The target is an MbtH family protein from Inquilinus limosus.

Target sequence: MVERDVTSVFDNPEGRFHVLINGEGQHSLWPAFIPVPDGWTPVLRDAARPDCQHHIDTHWTDLRPKSLAGC

Starting binder: MSLEELRRRKLRELRRYHMELSRRVMREVDRVDSLEEAKRILRRAVREFERRARRSVDPEFFREVMRAFGGNFGLLLIIIEYLFRNR

Here is the predicted structure of the unmutated complex.
């Protein structure tokens, strides 16, 4: 059987990703081979997806603007 | 449990759900031949996320959740468009 590479971008075990953050503190996972779009900045670069997910899980814990977090 | 603690728990659950949805979207997108079909797949997933979020959190937090994850779904669209252009 010919094995075709149908592994999706997020399921690729060899996939490399960035964690991006925008001006509102939103975080996202981003494939490293795609140019980073305007308005987003890498805060973790070129890592495996589990490392990126861990970063997001530990750093994006509150959706509120910082000015409202202490209310 | 405080409202803040409850909202944080729900946020973790929704973030995991969003990742699961994003993985499913990309698997389905890989199987279709047109960008228009891919966009329909994404739109359906956004509606699924909205329904889950609406049931999961209080109305005030729901609006914050949709604002936050709207950006993430926007990025997913950019990924999809890039992959179709570079096929």
């Amino acid at each position: 059987m010919v094995e075709r590479d149908v592994t999706s971008v997020f399921d690729n075990p060899e996939g490399r990703f960035h964690v991006l953050i925008n001006g509102e503190g939103q975080h996202s996972l981003w494939p490293a081979f795609i140019p980073v779009p305007d308005g987003w900045t890498p805060v973790l670069r070129d890592a495996a997806r589990p490392d990126c997910q861990h970063h997001i899980d530990t750093h994006w814990t509150d959706l509120r603007p910082k000015s409202l977090a202490g209310c | 449990m405080s409202l803040e603690e409850l909202r944080r728990r729900k946020l973790r659950e929704l973030r995991r759900y969003h990742m699961e949805l994003s993985r499913r979207v990309m698997r389905e997108v890989d199987r279709v031949d047109s960008l228009e079909e891919a966009k329909r797949i994404l739109r359906r997933a956004v509606r699924e996320f909205e329904r889950r979020a609406r049931r999961s959190v209080d109305p005030e937090f729901f609006r914050e959740v949709m604002r936050a994850f709207g950006g993430n779904f926007g990025l997913l669209l950019i990924i999809i468009e890039y992959l179709f252009r570079n096929r």

All structures and outcomes here were computed rather than measured, with the effect of each swap inferred from a modelled interface.

The first mutant was Asn72Thr/Leu83Trp, and the takeaway was that predicted binding deteriorated sharply. In the binder's third helix, Asn72 had hydrogen-bonded to target Ser28, and Leu83 had rested against target Phe33. The mutant could not be placed reliably on the target, leaving no new contacts to inspect. Threonine may have been too short or tryptophan too bulky, but the starting design remained the current lead.

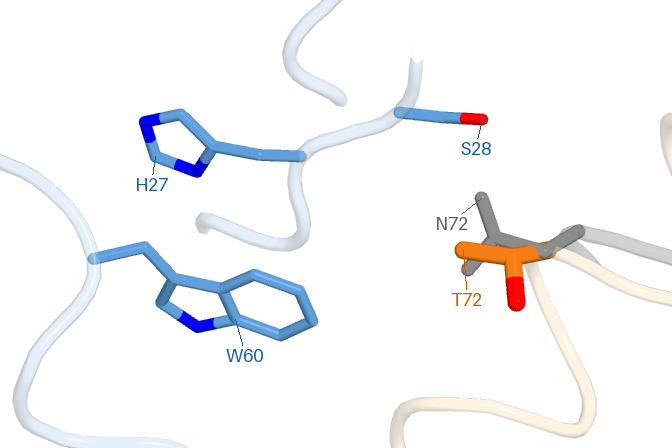
Asn72Thr near target His27, Ser28 and Trp60, with the old side chain in gray, the new one in orange and target residues in blue. Each close-up shows one of several predicted models, with close polar atoms joined by dashes; the description keeps to bonds found in a majority of the models.

After Gly74Lys, predicted binding improved, and this mutant became the current lead. Neither residue made steady contact with the target from this third-helix position. Elsewhere, binder Glu64 gained contact with target Leu63, and binder Asn72 added a hydrogen bond to the backbone of target His27. Lysine favors a helix more than glycine does, so the benefit may have been indirect.

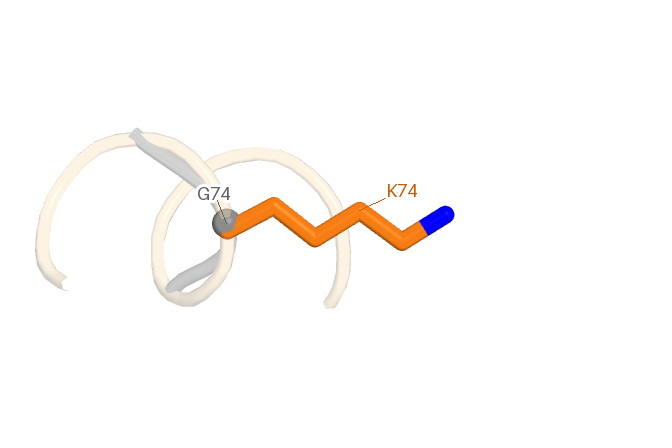
Gly74Lys, with no target residue close enough to be drawn.

The Glu64Tyr/Ile79Met mutant was expected to bind more weakly than the current lead. Both third-helix swaps added contacts: Tyr64 reached beyond target Leu63 to Arg64 and Pro65, while Met79 kept isoleucine's target partners Trp30, Pro31 and Ile34 and added Phe10. However, the binder's first helix lost contacts, including Met19 with target Phe10 and Asp30's hydrogen bond to target Ser8. Gains on one helix may have come at the other's expense.

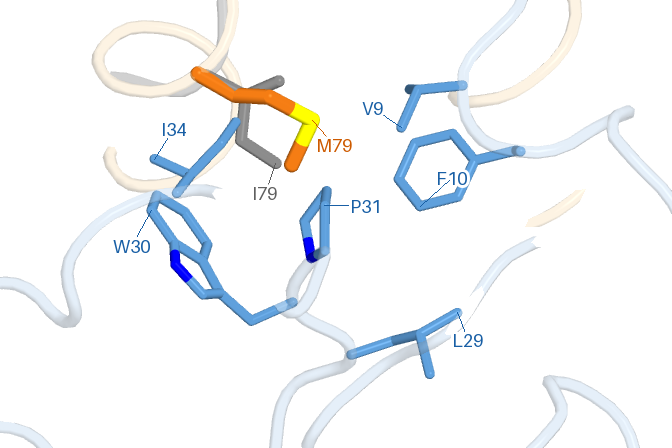
Ile79Met among target Val9, Phe10, Leu29, Trp30, Pro31 and Ile34.

With Met19Trp/Met26Gly, both in the first helix, modelled binding appeared diminished. Trp19 kept methionine's contacts with target Phe10 and Leu29 and added Arg49. Met26 had covered target Val9 and Phe10 and made a backbone hydrogen bond to Ser8, whereas glycine only grazed Ser8. Removing that hydrophobic cover was a plausible cost, although tryptophan's own effect could not be separated out.

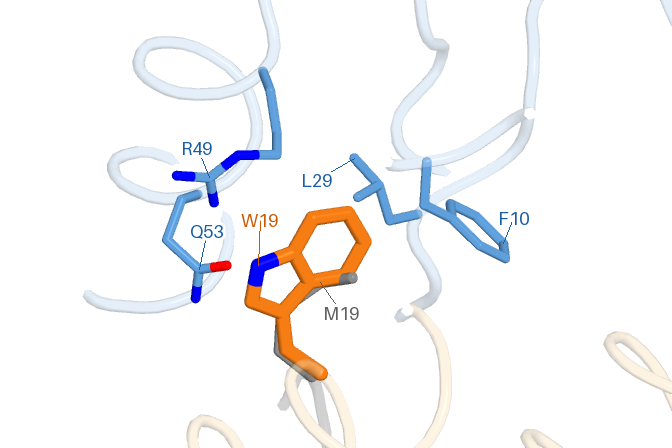
Met19Trp beside target Phe10, Leu29, Arg49 and Gln53.

For predicted binding, Arg27Leu was harmful. From the first helix, Arg27 had formed a salt bridge with target Asp11 and a backbone hydrogen bond to Ser8. Leucine merely leaned on target Thr7 and Ser8, and nearby binder Asp30 lost its hold on Ser8 as well. This polar patch seemed to prefer charge pairing and hydrogen bonds to a greasy side chain.

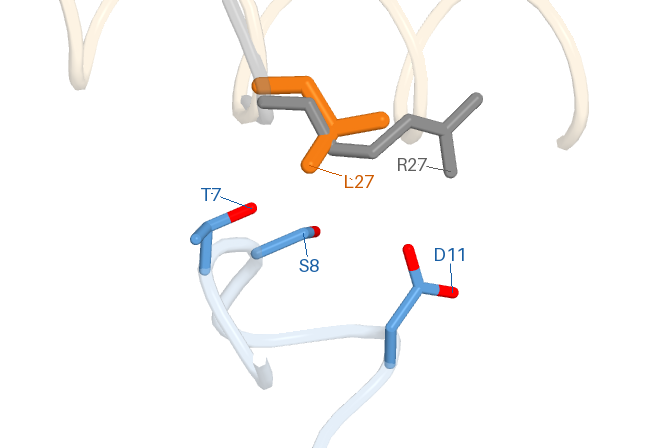
Arg27Leu near target Thr7, Ser8 and Asp11.

The takeaway for Lys74Gly/Tyr82Trp was that predicted binding held steady, so the current lead stayed. Near the end of the third helix, Trp82 lay against target Phe33, Ile34 and Pro35, just as tyrosine had. Gly74 made no steady contact, and binder Asn72 lost its hydrogen bond to target Ser28. Since lysine had earlier beaten glycine, tryptophan may have offset the reversal, but it was never tested alone.

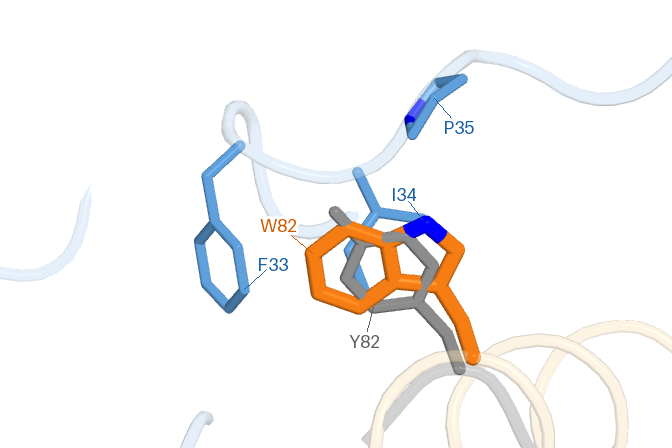
Tyr82Trp beside target Phe33, Ile34 and Pro35.

After Arg23Asn/Asn72Tyr, predicted binding was reduced. The shorter, neutral Asn23 gave up arginine's first-helix salt bridge with target Asp11. Tyr72 kept the hydrogen bond to the target His27 backbone and spread across Gln26, Ser28 and Trp60, but no longer hydrogen-bonded to Ser28. The binder also shifted, and its Arg15 lost a hydrogen bond to the target Trp60 backbone. Either the missing charge or the bulky ring could have been responsible.

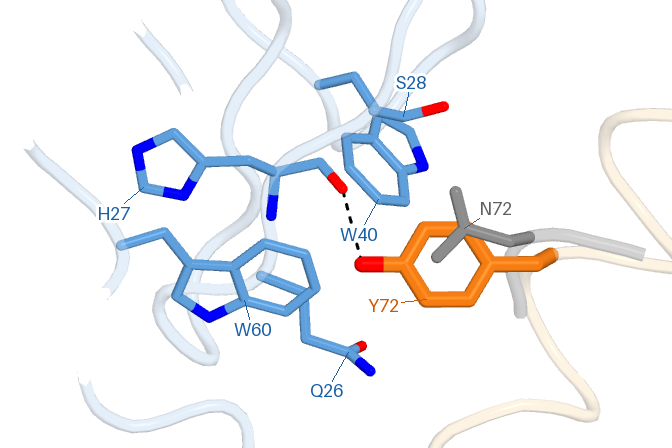
Asn72Tyr among target Gln26, His27, Ser28, Trp40 and Trp60.

The Asp30Leu/Phe61Thr mutant was predicted to bind more weakly than the current lead. In the first helix, Leu30 touched target Val6 and Ser8 but could not replace aspartate's hydrogen bond to Ser8. In the third, the smaller Thr61 lost phenylalanine's contact with target Leu63, and binder Glu64 slipped off that leucine too. Both a polar link and some hydrophobic cover had gone, and either might have mattered.

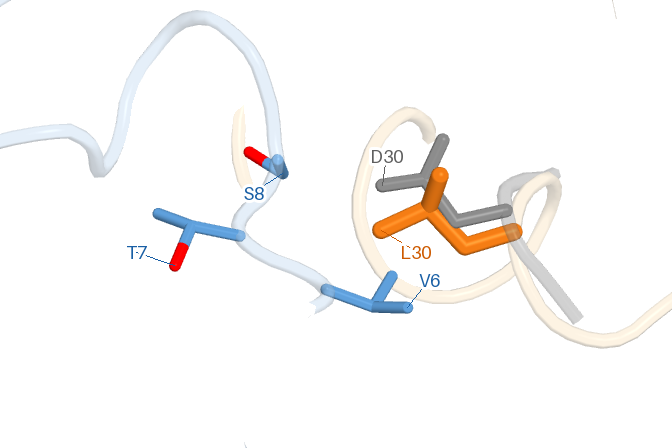
Asp30Leu near target Val6, Thr7 and Ser8.

With Arg23Lys/Leu75Ala, modelled binding appeared greatly diminished. Lys23 touched target Phe10 and Asp11 but lost arginine's salt bridge, while staying close to the like charge of target Arg49. In the third helix, Leu75 had contacted both Trp30 and Trp40 of the target, and alanine reached only Trp30. Keeping a positive charge had not preserved the ion pair, and the tryptophans were probably left poorly covered.

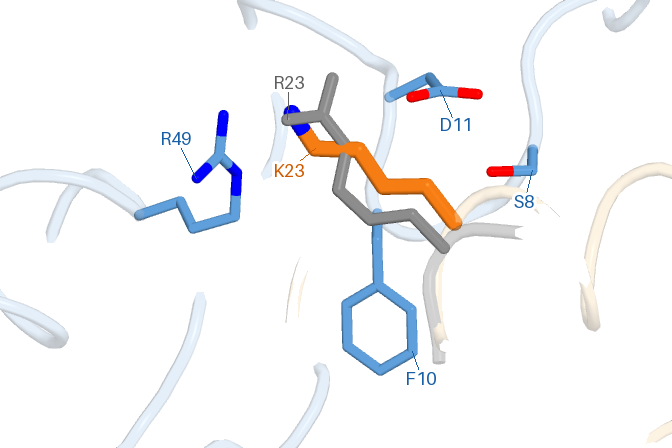
Arg23Lys near target Ser8, Phe10, Asp11 and Arg49.

For predicted binding, Met19Phe/Gly71Thr was beneficial, and the pair was carried into the current lead. Phe19 retained methionine's contacts with target Phe10 and Leu29 and extended to Arg49 and Gln53. In the third helix, Thr71 met target Gln26 and Trp40, where glycine had made no steady contact. Both swaps plausibly filled unused space, though this mutant could not divide the credit.

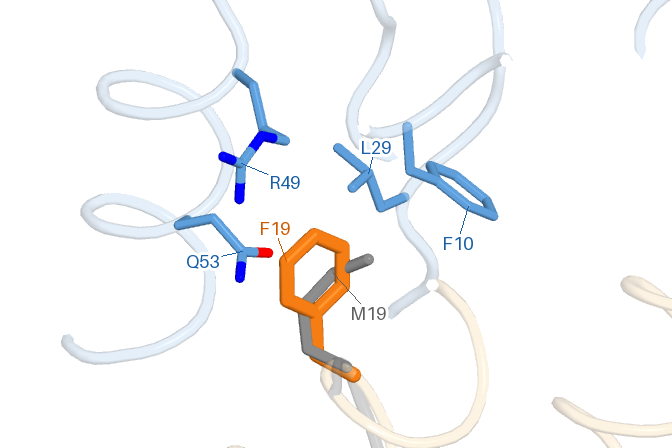
Met19Phe beside target Phe10, Leu29, Arg49 and Gln53.

The takeaway for Phe19Ile was that predicted binding deteriorated. Of phenylalanine's four target partners, isoleucine kept only Gln53, losing Phe10, Leu29 and Arg49. This single swap suggested that hydrophobicity alone was not enough here. Methionine, tryptophan and phenylalanine had all reached target Phe10 and Leu29, while the shorter, beta-branched isoleucine apparently could not.

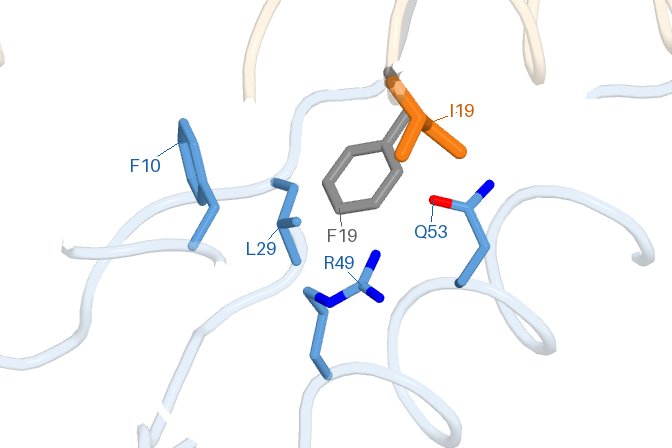
Phe19Ile with target Phe10, Leu29, Arg49 and Gln53.

After Ile78Leu, predicted binding was essentially unchanged, and the swap was not kept. Both side chains rested on target Trp30 from the third helix. They share the same size and nonpolar character, so this spot seemed indifferent to where the chain branched. Binder Arg15 lost its packing against target Trp60 at no evident cost.

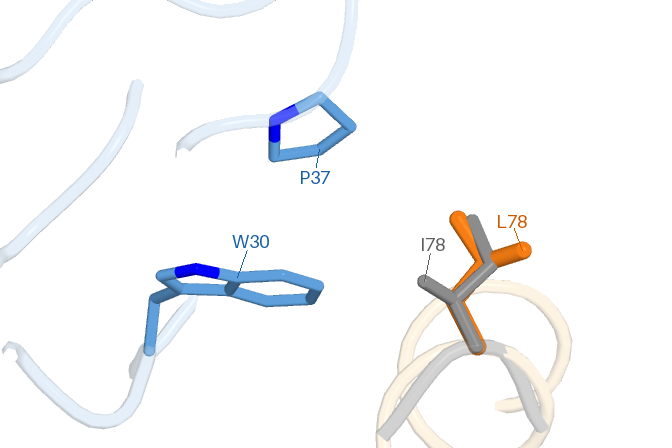
Ile78Leu near target Trp30 and Pro37.

The Arg15His/Tyr82Val mutant was expected to bind far more weakly than the current lead. In the first helix, Arg15 had made a salt bridge with target Asp57 and hydrogen bonds to the backbones of Asp57 and Trp60. Histidine, shorter and mostly uncharged, only leaned on Trp60. Val82 kept target Ile34 but lost the ring's contacts with Phe33 and Pro35. Weakening two distant anchors together may explain the large drop.

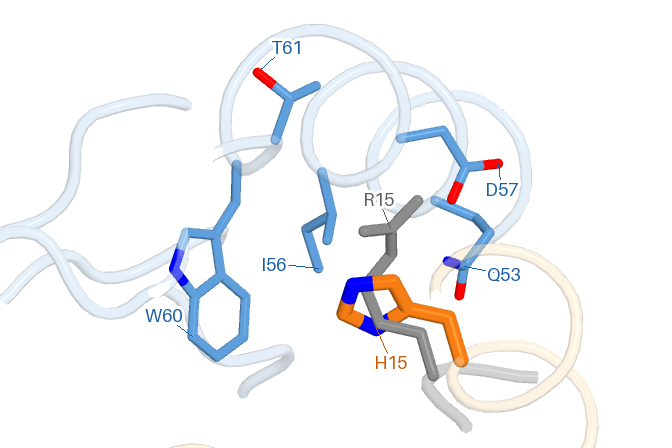
Arg15His near target Gln53, Ile56, Asp57, Trp60 and Thr61.

With Ser22Glu, modelled binding appeared unaffected, so serine stayed. From the first helix, glutamate made fuller contact with target Phe10, which serine had only brushed in the current lead. Meanwhile, binder Phe19 lost target Phe10 and Arg49 and picked up Ile56. The contacts seemed to have been redistributed for no net gain.

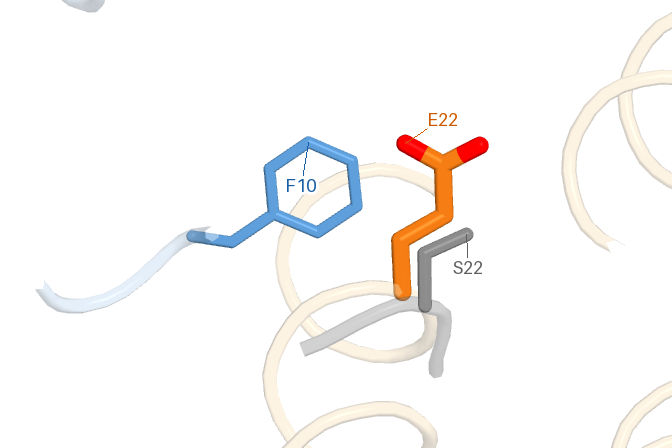
Ser22Glu beside target Phe10.

For predicted binding, Glu64Leu/Asn72Gln was beneficial, and this mutant became the current lead. Leu64 kept glutamate's contact with target Leu63, a natural partner for a nonpolar side chain, and also reached target Arg64. Gln72 held the hydrogen bond to the target His27 backbone while giving up the one to Ser28. Binder Arg67 also gained a salt bridge with target Glu24. Neither swap was tested alone, so the gain belonged to the pair.

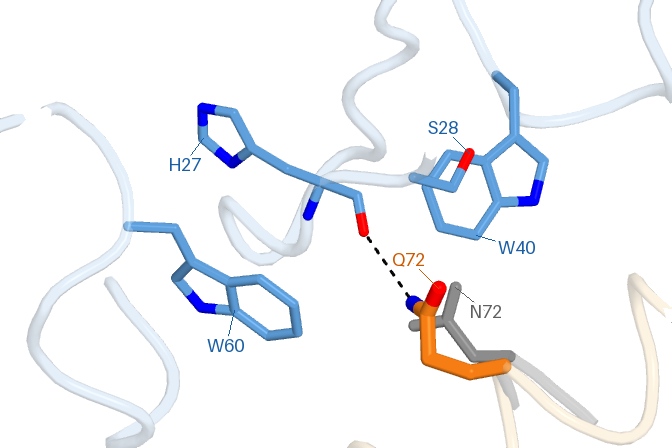
Asn72Gln among target His27, Ser28, Trp40 and Trp60.

The takeaway for Gln72Arg/Ile78Glu was that predicted binding deteriorated sharply. Arg72 lay against target Trp60 and lost glutamine's hydrogen bond to the His27 backbone. Glu78 made only glancing contact with target Trp30 and Pro37, where isoleucine had sat against Trp30. Both swaps put charge beside tryptophans, probably a poor trade for a hydrogen bond and a hydrophobic contact.

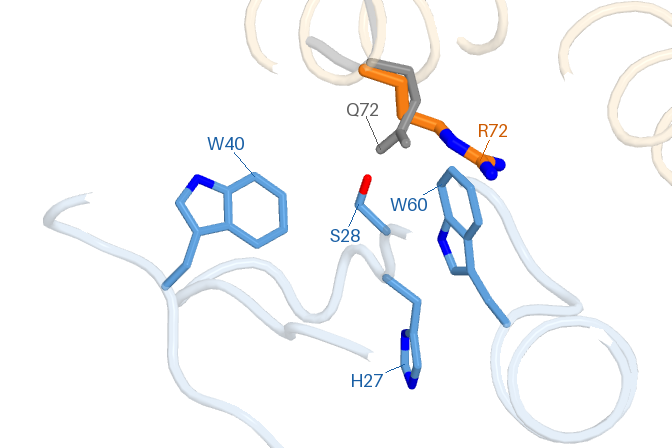
Gln72Arg among target His27, Ser28, Trp40 and Trp60.

After Ser22Tyr/Phe61Ile, predicted binding was greatly reduced. Tyr22 touched target Phe10, as serine now did, and Ile61 lost what was only a faint contact with target Leu63. Those changes hardly explained so large a drop. Binder Leu64 and Val65 also came off target Leu63, hinting that the third helix had been disturbed.

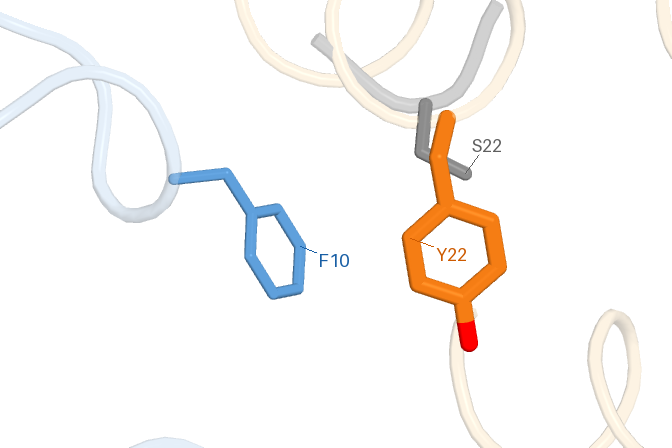
Ser22Tyr beside target Phe10.

The best design overall carried Met19Phe/Glu64Leu/Gly71Thr/Asn72Gln/Gly74Lys. It had a confidently modelled interface and was predicted to bind far better than the starting design.

Final binder: MSLEELRRRKLRELRRYHFELSRRVMREVDRVDSLEEAKRILRRAVREFERRARRSVDPEFFRLVMRAFGTQFKLLLIIIEYLFRNR

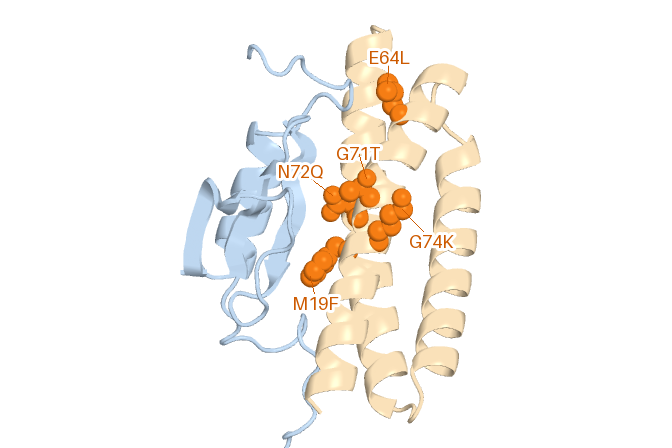
The whole final complex, with the target in pale blue, the binder in pale orange and side chains that differ from the start as orange spheres.

For this target, the predictions favored two helices combining hydrophobic cover with well-placed polar links. On the binder's first helix, that meant arginines at 15, 23 and 27 for target Asp57 and Asp11, and Asp30 for target Ser8. Between them, the preferred designs had far-reaching nonpolar side chains, with Phe19 against target Phe10 and Leu29, and Met26 over target Val9 and Phe10.

On the binder's third helix, the predictions favored Leu64 by target Leu63, Thr71 by target Trp40, and an amide at 72 bonding to the target His27 backbone. Binder Leu75, Ile79 and either isoleucine or leucine at 78 covered target Trp30, while an aromatic at 82 lay along target Phe33 to Pro35. Lysine beat glycine at binder position 74 without steady target contact.

The predictions disfavored replacing those arginines, shrinking the hydrophobic anchors, swapping out binder Phe61 or putting charge against the target's tryptophans, and extra contacts from a larger side chain were no guarantee of a gain. Most of these warnings came from paired swaps, with the clearest single-swap evidence supporting binder Phe19 and Arg27.